The target was the ATP-dependent sacrificial sulfur transferase LarE from Geobacteraceae.

Target sequence: MLCSPAYQHLQLLLQERAPLAVAFSGGVDSTLLLKVASDTLGSNCCAVTVDAPYHFRQELADAARFAKQLGVRHLIIPFDPHAVPGLLHNPPNRCYLCKKALLSLCLTTLASCSRSLAPGPWTLADGSTLDDQTAHRPGRKALQELEVRSLLAEAGFTKAAIRTLSKELGLATWDKPAQSCLLTRFPHEYPVTPLELERVERSEAALKQLGFTLVRVRSLGNLARIETDNGERARALLPAIEAACRTAGFEQIELDPVGYRCGSMDQN

Starting nanobody, numbered sequentially along the chain: QVQLVESGGGLVQAGGSLRLSCAASGFPVSKRKMAWYRQAPGKEREWVAAIYRGGSEKKYADSVKGRFTISRDNAKNTVYLQMNSLKPEDTAVYYCYVPFYRSYWGQGTQVTVSA

Co-folded model of the target and the binder:
């Protein structure tokens, strides 16, 4: 992979767009991008992570740990979602609103941090892949409006190629499942509170401790609807799942008979 | 060894013009993004203009659009900044920049625009 045309193309794109900031989530895509950017650009790159209350606490901790292990300067920017009218009511266009607000905050912060960073203007890049660009993604409009570069996609990286190269480079994230934000666990037009975000997060953490790797807790008032890729195990462990979700604060628990589905709450 | 040497600075009256040159060695200017930055006394270094690897993509800071033009001569391995309609607020040390594994900067050339 290190001699591939895609890898060499990525290095050229990185060099051309320096100084470069990576919108860094600690997921597989953004971690690979940050690793290659660090190897290619040295001090002419940084990682930028926005800390919103609907992001997983463990994901933020992992992002900080990975950036430290890579020796990359890491900016963590607190975000107040009340600054975006209506965002916490989970509107159908939340992905666009959120992405635009978070990326705008990254860009503003980079412009104001000239004392501790290389002089700008900084290019902001995200971890979008070629596969993401062939799918309908509502947040892509925000990327285009803010001129955020998707360098992995521009260099022709698929998700499979990203995982292969991540493994070759020894990145712990190579087999990490995708993780979306906590807002996706709620119906559209539902006003989400901090306590409900914490309840979902605690429930998913407890289910992962039971051995579920791909699991979502959909929050429907006092009902937790569990989606997983291992329905047989979920049925066998239903009492333990119920206990974990009740401890987190849910009153009723059910297993989704279809299992894990990306975007299952979008049609509410 | 990557080196950048700026020249062409000087004193000019407002409304005048100057052409800055950045002679590069150790790499071909056609293969890299090249940029100009400037630093006024007591201020932070700020970006002015960039020319990208293909040569047709060029970008300018809002404060200089329409007045400054970045260009290059690949045979002389040199990047230029043509500065027209100069204003006193353009007074600064101008630096040439290329991004590799680390940032490379020239020594700078002083531009002073008198009222």
């Amino acid at each position: 992979m290190l001699c591939s045309p895609a890898y060499q193309h990525l290095q050229l794109l990185l060099q051309e767009r320096a100084p470069l900031a990576v919108a860094f989530s600690g997921g597989v895509d953004s971690t690979l991008l940050l690793k290659v950017a660090s190897d290619t650009l040295g001090s002419n790159c940084c990682a930028v992570t926005v800390d919103a209350p609907y992001h997983f606490r463990q994901e933020l901790a992992d992002a900080a740990r990975f950036a430290k292990q890579l020796g990359v300067r890491h900016l963590i920017i607190p975000f107040d979602p009340h600054a975006v009218p209506g965002l916490l009511h989970n509107p159908p266009n939340r992905c666009y609103l959120c992405k635009k607000a978070l990326l705008s905050l990254c860009l503003t912060t980079l412009a104001s941090c000239s004392r501790s960073l290389a002089p700008g203007p900084w290019t902001l890049a995200d971890g979008s892949t070629l596969d993401d660009q062939t799918a309908h993604r509502p947040g892509r409009k925000a990327l285009q409006e803010l001129e955020v570069r998707s360098l992995l996609a521009e260099a022709g990286f698929t998700k499979a190629a990203i995982r292969t190269l991540s493994k070759e480079l020894g990145l712990a994230t190579w087999d990490k499942p995708a993780q979306s934000c906590l807002l996706t666990r709620f119906p559209h037009e539902y006003p989400v509170t901090p306590l409900e975000l914490e309840r979902v997060e605690r429930s998913e953490a407890a289910l992962k401790q039971l051995g579920f790797t791909l699991v979502r807790v959909r929050s429907l008032g006092n009902l937790a609807r569990i989606e997983t890729d291992n329905g047989e195990r979920a049925r066998a462990l239903l009492p333990a799942i119920e206990a974990a979700c009740r401890t987190a604060g849910f009153e009723q628990i059910e297993l989704d008979p279809v299992g894990y589905r990306c975007g299952s709450m979008d049609q509410n | 060894q990557v080196q950048l040497v700026e020249s062409g600075g000087g004193l000019v009256q407002a409304g005048g013009s100057l052409r800055l040159s950045c002679a590069a060695s150790g790499f071909p200017v056609s293969k890299r993004k090249m940029a100009w930055y400037r630093q006024a006394p007591g201020k932070e270094r700020e970006w002015v203009a960039a020319i990208y690897r293909g040569g047709s993509e060029k970008k300018y800071a809002d404060s200089v659009k329409g007045r400054f033009t970045i260009s290059r001569d690949n045979a002389k391995n040199t990047v230029y900044l043509q500065m027209n309609s100069l204003k006193p607020e353009d007074t600064a040390v101008y630096y040439c920049y290329v991004p590799f594994y680390r940032s490379y900067w020239g020594q700078g050339t002083q531009v002073t625009v008198s009222a």

All structures and binding effects here were computed rather than measured, and may be mistaken.

## Mutant 1: S103N

Binder S103, in CDR3, hydrogen-bonded to target N44. It would seem that S103N left predicted affinity lower than that of the starting design, which remained the incumbent. The mutant had no reliable pose. The bulkier amide may not have fitted where the small hydroxyl did.

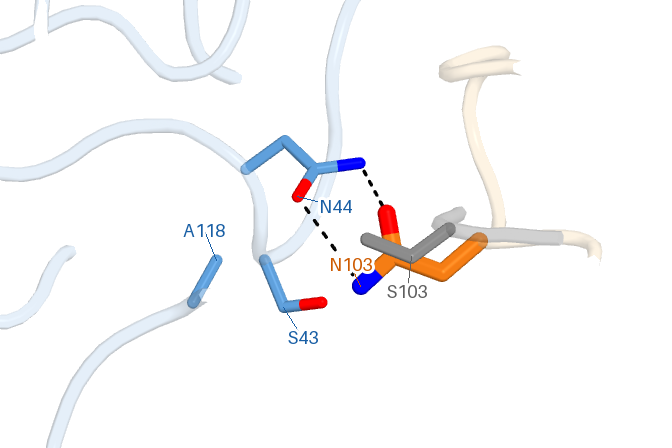
S103N near target S43, N44 and A118, with the old side chain gray, the new one orange and target residues blue. In every panel, a dashed line is a polar contact in that particular model; only those that persist from model to model count as bonds in the text.

## Mutant 2: Y97G

Y97, in CDR3, only grazed target P19 and N44. Relative to the incumbent, Y97G made the nanobody a better predicted binder, and it was carried forward.

The glycine made no lasting contact, but binder K33 and A50 reached target P121, and binder W47 met target G120, while binder Y37 lost part of its hold on that loop. Removing the ring probably let the nanobody settle differently against the loop.

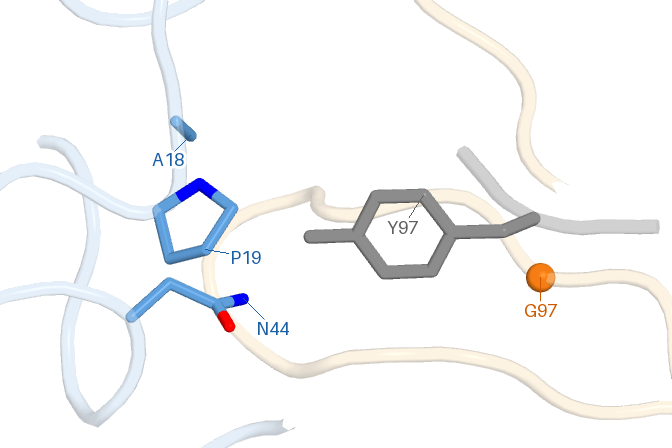
Y97G with target A18, P19 and N44.

## Mutant 3: E57N

E57, in CDR2, formed a salt bridge with target R17. With E57N, the binder fell far short of the incumbent in the predictions. No dependable pose emerged, suggesting that a shorter, neutral amide could not replace the carboxylate opposite the arginine.

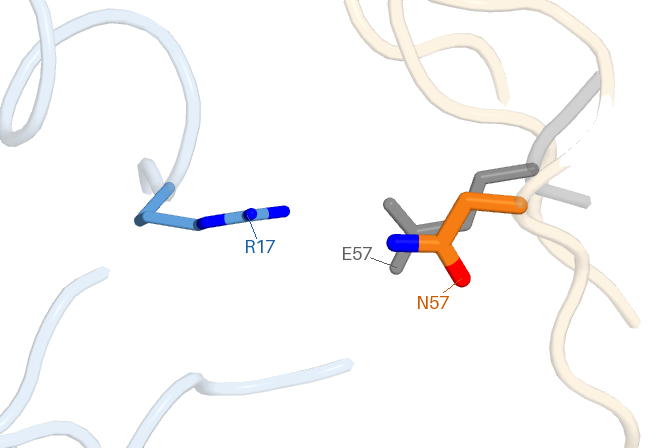
E57N with target R17.

## Mutant 4: R32S

R32, in CDR1, hydrogen-bonded to target Q15. For the R32S mutant, the modelled interface bound worse.

Serine, probably too short, made no stable contact. CDR3 contacts also shifted: binder F100 met target Q15, while binder Y101 left target L41 and G42. Those indirect losses may have mattered as much as the hydrogen bond.

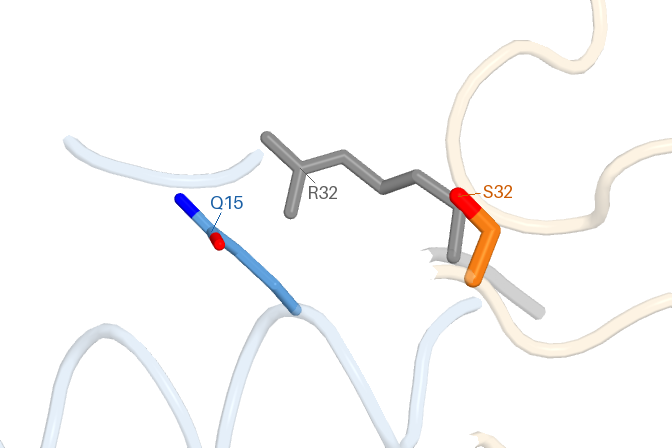
R32S with target Q15.

## Mutant 5: K33D

K33, in CDR1, hydrogen-bonded to the backbone of target A18 and P121 and lay against P121. With K33D applied, predicted binding was sharply reduced, and the mutant could not be placed with confidence. Aspartate cannot donate hydrogen bonds to backbone carbonyls, and its charge may have been repelled by nearby target E16.

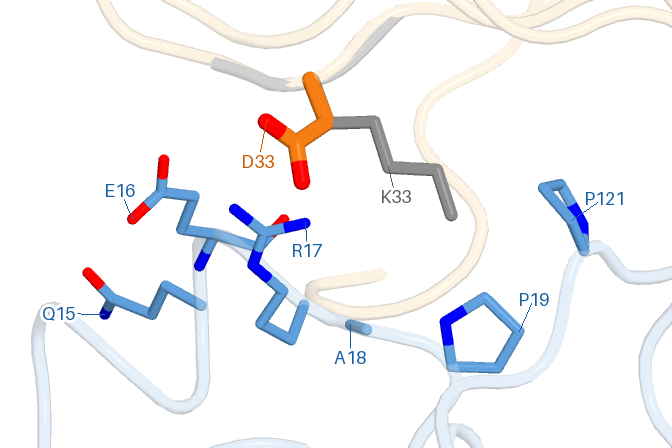
K33D laid onto the earlier design's pose, with target E16, A18, P121 and neighbours.

## Mutant 6: P99I

P99, in CDR3, rested on target A18. For the P99I mutant, predicted affinity rose, and it became the incumbent.

Isoleucine kept A18 and added target N44, while binder Y52 gained contact with target E16. The larger hydrophobic side chain probably filled the space better. The gain came despite lost hydrogen bonds from binder K33 and F100, and despite binder K59 approaching the similarly charged target R17.

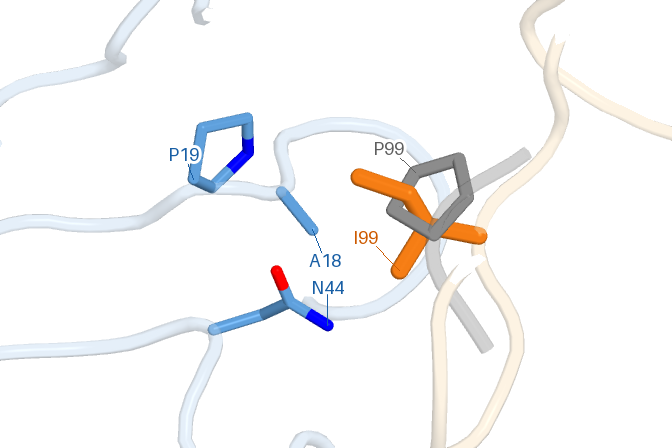
P99I with target A18, P19 and N44.

## Mutant 7: Y101K

Y101, in CDR3, lay against target D39, L41 and G42. Y101K appeared to leave predicted affinity where it was, and was not kept.

Lysine still covered L41 and G42, and made hydrogen bonds to the D39 backbone and, through its own backbone, to target N44. Its long aliphatic stem plausibly stood in for the ring.

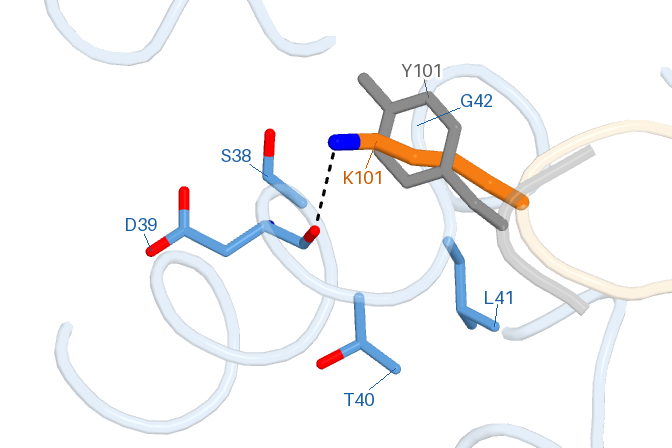
Y101K with target S38 through G42.

## Mutant 8: A50W

A50, in CDR2, touched target P121. Compared with the incumbent, A50W made the nanobody a poorer predicted binder.

Tryptophan reached target P19 as well as P121, but binder Y37 lost its hydrogen bond to target G120, and binder Y101 slipped off target L41. The large ring probably wedged other parts of the interface apart.

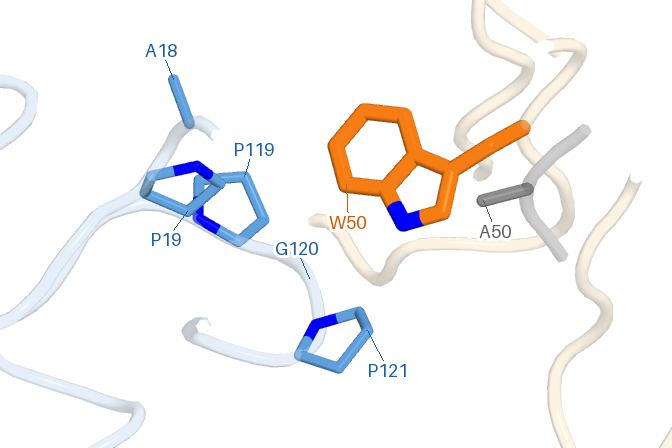
A50W with target A18, P19 and P119 through P121.

## Mutant 9: F100G

F100, in CDR3, only brushed target Q15, T40 and L41. F100G outperformed the incumbent in the predictions and replaced it.

The glycine backbone hydrogen-bonded to target N44, and neighbouring binder I99 extended onto target P19 and P119. Binder R32 lost its bond to target Q15, and binder Y101 left target D39. Shedding a poorly used ring likely let CDR3 sit closer.

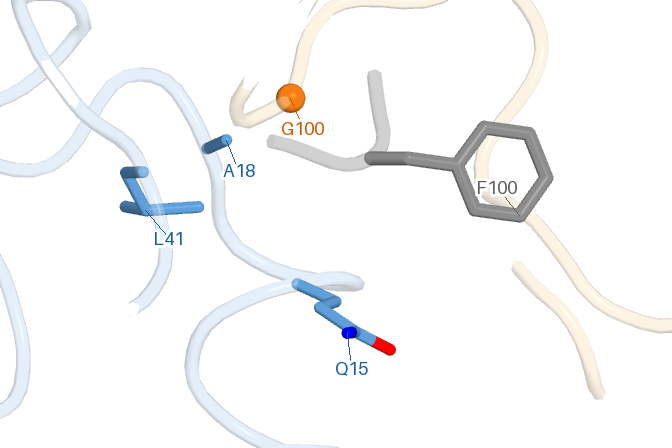
F100G with target Q15, A18 and L41.

## Mutant 10: P28T

P28, in CDR1, had no persistent contact with the target. The P28T interface was computed to bind no differently, and the mutation was dropped. Threonine also stayed clear of the target, which probably explained the indifference, although binder Y101 regained target D39.

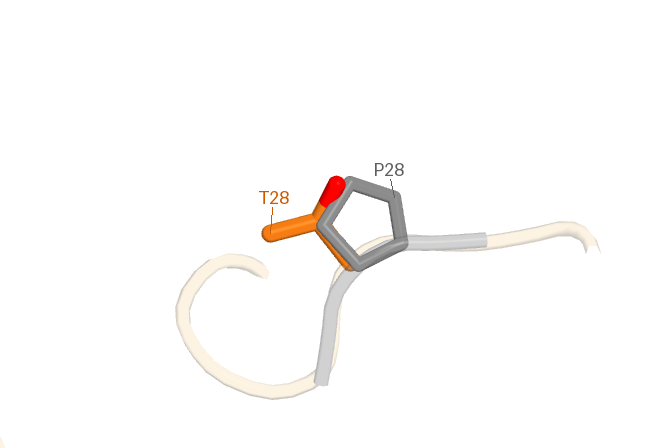
P28T, with no target residue close enough to draw.

## Mutant 11: Y52L

Y52, in CDR2, leaned on target E16 and R17. With Y52L applied, predicted binding was greatly reduced. No trustworthy pose was found. Branched leucine presumably could not supply the broad, flat face that tyrosine offered these long side chains.

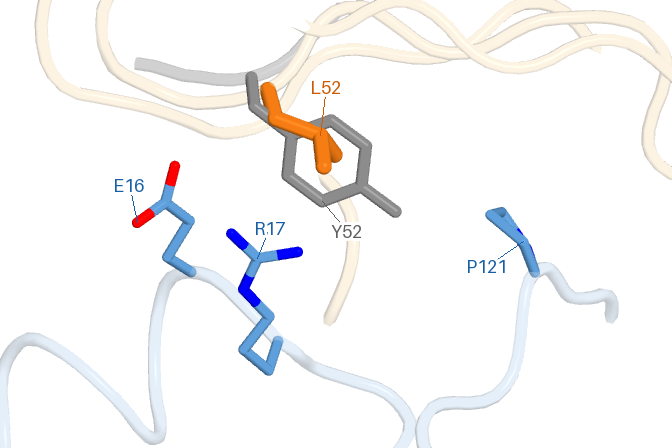
Y52L laid onto the earlier design's pose, with target E16, R17 and P121.

## Mutant 12: Y101H

In the current incumbent, binder Y101 covered target T40, L41 and G42. For the Y101H mutant, predicted affinity fell.

Histidine left that patch and only skimmed target P119. Binder E44 and R53 also lost packing against target R115 and E16, respectively. The smaller, more polar ring may have been unable to hold CDR3 in place.

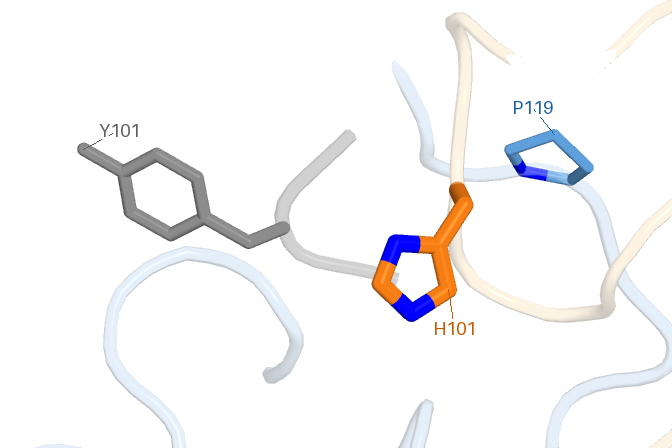
Y101H near target P119, with the old binder laid onto the new pose.

## Mutant 13: Y101F

Y101F removed the hydroxyl from the ring lying on target T40, L41 and G42. It would seem that this left predicted affinity unchanged, so tyrosine stayed. Phenylalanine covered the same residues, implying that the hydroxyl contributed little.

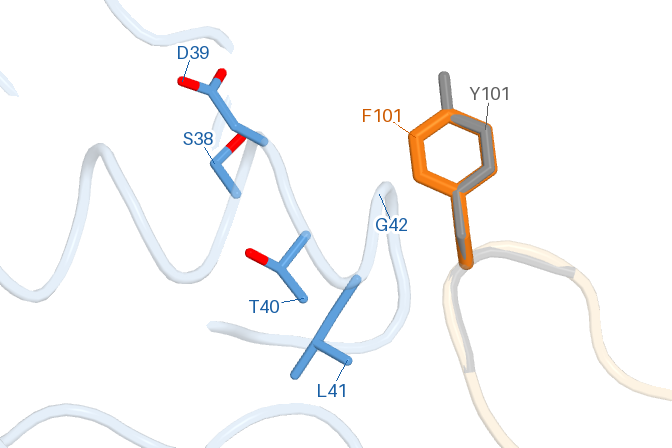
Y101F with target S38 through G42.

## Mutant 14: I99L

Binder I99 nestled among target A18, P19, N44 and P119. Relative to the incumbent, I99L gave an equivalent predicted binder and was not adopted.

Leucine retained only P19, so the contacts did not explain the tie. Hydrophobic bulk may have mattered more than exact shape.

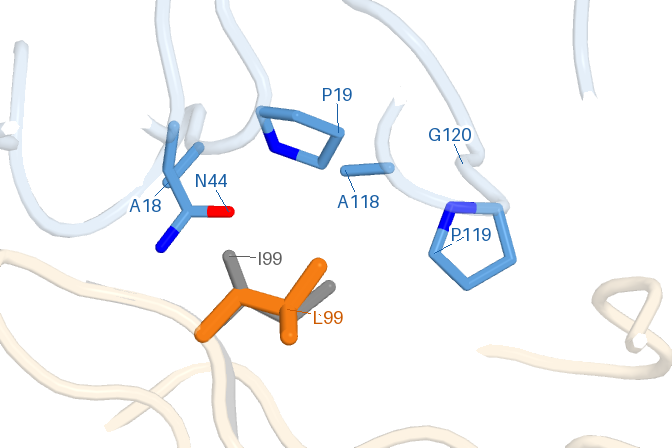
I99L with target A18, P19, N44, P119 and neighbours.

## Mutant 15: G100I

The backbone of binder G100 hydrogen-bonded to target N44. G100I underperformed the incumbent in the predictions.

The backbone bond switched to target Q15, which binder R32 also regained. However, binder I99 lost target P19 and P119, and binder Y101 lost target T40. As with phenylalanine, a bulky side chain here seemed to keep I99 from seating fully.

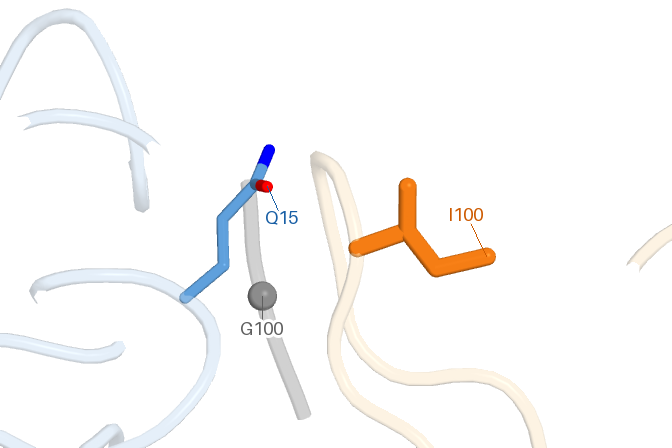
G100I near target Q15, with the old binder laid onto the new pose.

## Mutant 16: Y101V

Y101V put a short, branched side chain in place of the ring spanning target T40, L41 and G42. The modelled interface bound much worse.

Valine held only L41, and a restored hydrogen bond from binder K33 to target P121 did not compensate. Since lysine and phenylalanine were tolerated and histidine was not, this position probably needed both reach and nonpolar surface.

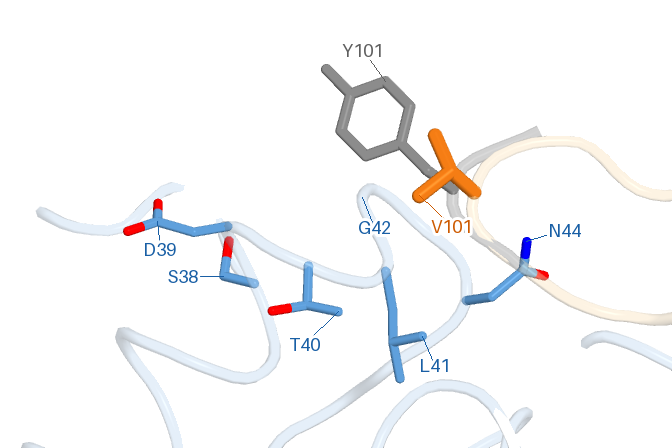
Y101V with target S38 through G42 and N44.

## Mutant 17: Y52H

Y52H changed the ring resting on target E16 and R17. With it applied, predicted binding was reduced.

Histidine kept both contacts and added hydrogen bonds to them, but binder R53 lost its packing on E16. Histidine cost less than leucine had, suggesting that a flat ring helped and that extra hydrogen bonds could not replace tyrosine's larger face.

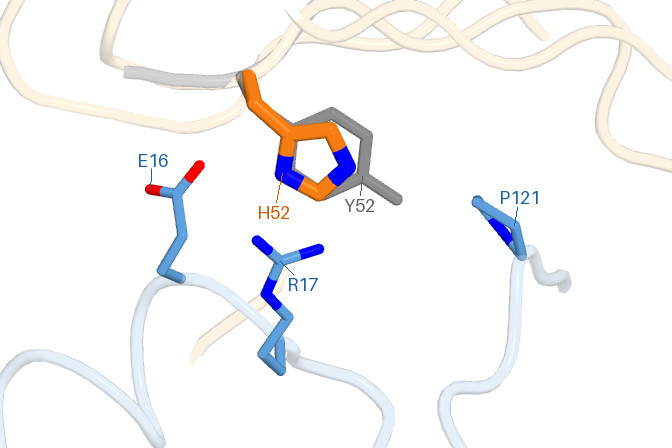
Y52H with target E16, R17 and P121.

## The resulting design

The best design carried Y97G, P99I and F100G, all in CDR3. It was predicted to bind far better than the starting nanobody, with a confidently modelled interface.

Final sequence: QVQLVESGGGLVQAGGSLRLSCAASGFPVSKRKMAWYRQAPGKEREWVAAIYRGGSEKKYADSVKGRFTISRDNAKNTVYLQMNSLKPEDTAVYYCGVIGYRSYWGQGTQVTVSA

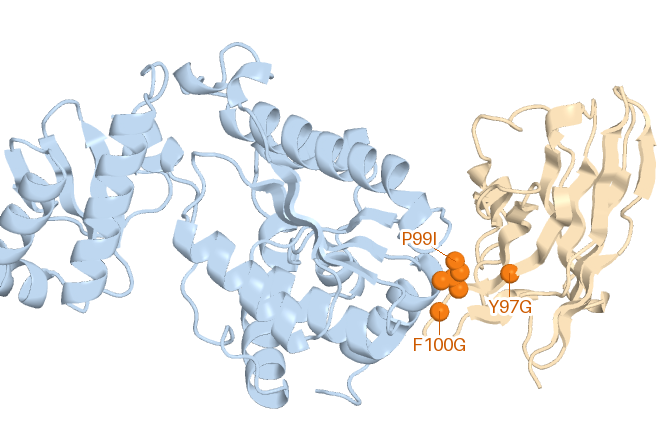
The final complex, with the target pale blue, the binder pale orange and side chains that differ from the start as orange spheres.

## What the predictions favored

Around target E16 to A18, the predictions favored binder K33 as a donor to the A18 backbone, an acidic E57 opposite R17, and the large aromatic Y52 across E16 and R17. Reversing the charge at 33, neutralizing 57 and putting leucine at 52 were all very costly. Binder R53 formed a salt bridge with target E16 but was never varied.

In CDR3, they favored glycine at 97 and 100, isoleucine or leucine at 99 near target P19, and serine over asparagine at 103 beside target N44. Position 101 suited a side chain long enough to cover target L41 and G42: tyrosine, phenylalanine or, in an earlier background, lysine, but not histidine or valine.

Binder Y37, W47 and W105, all untested, lined the target's P119 to P121 loop, where alanine at binder position 50 fared better than tryptophan. Arginine was preferred to serine at 32, although its bond to target Q15 proved dispensable. Overall, the predictions favored keeping the charged and aromatic anchors while avoiding bulk that only grazed the target or displaced its neighbours.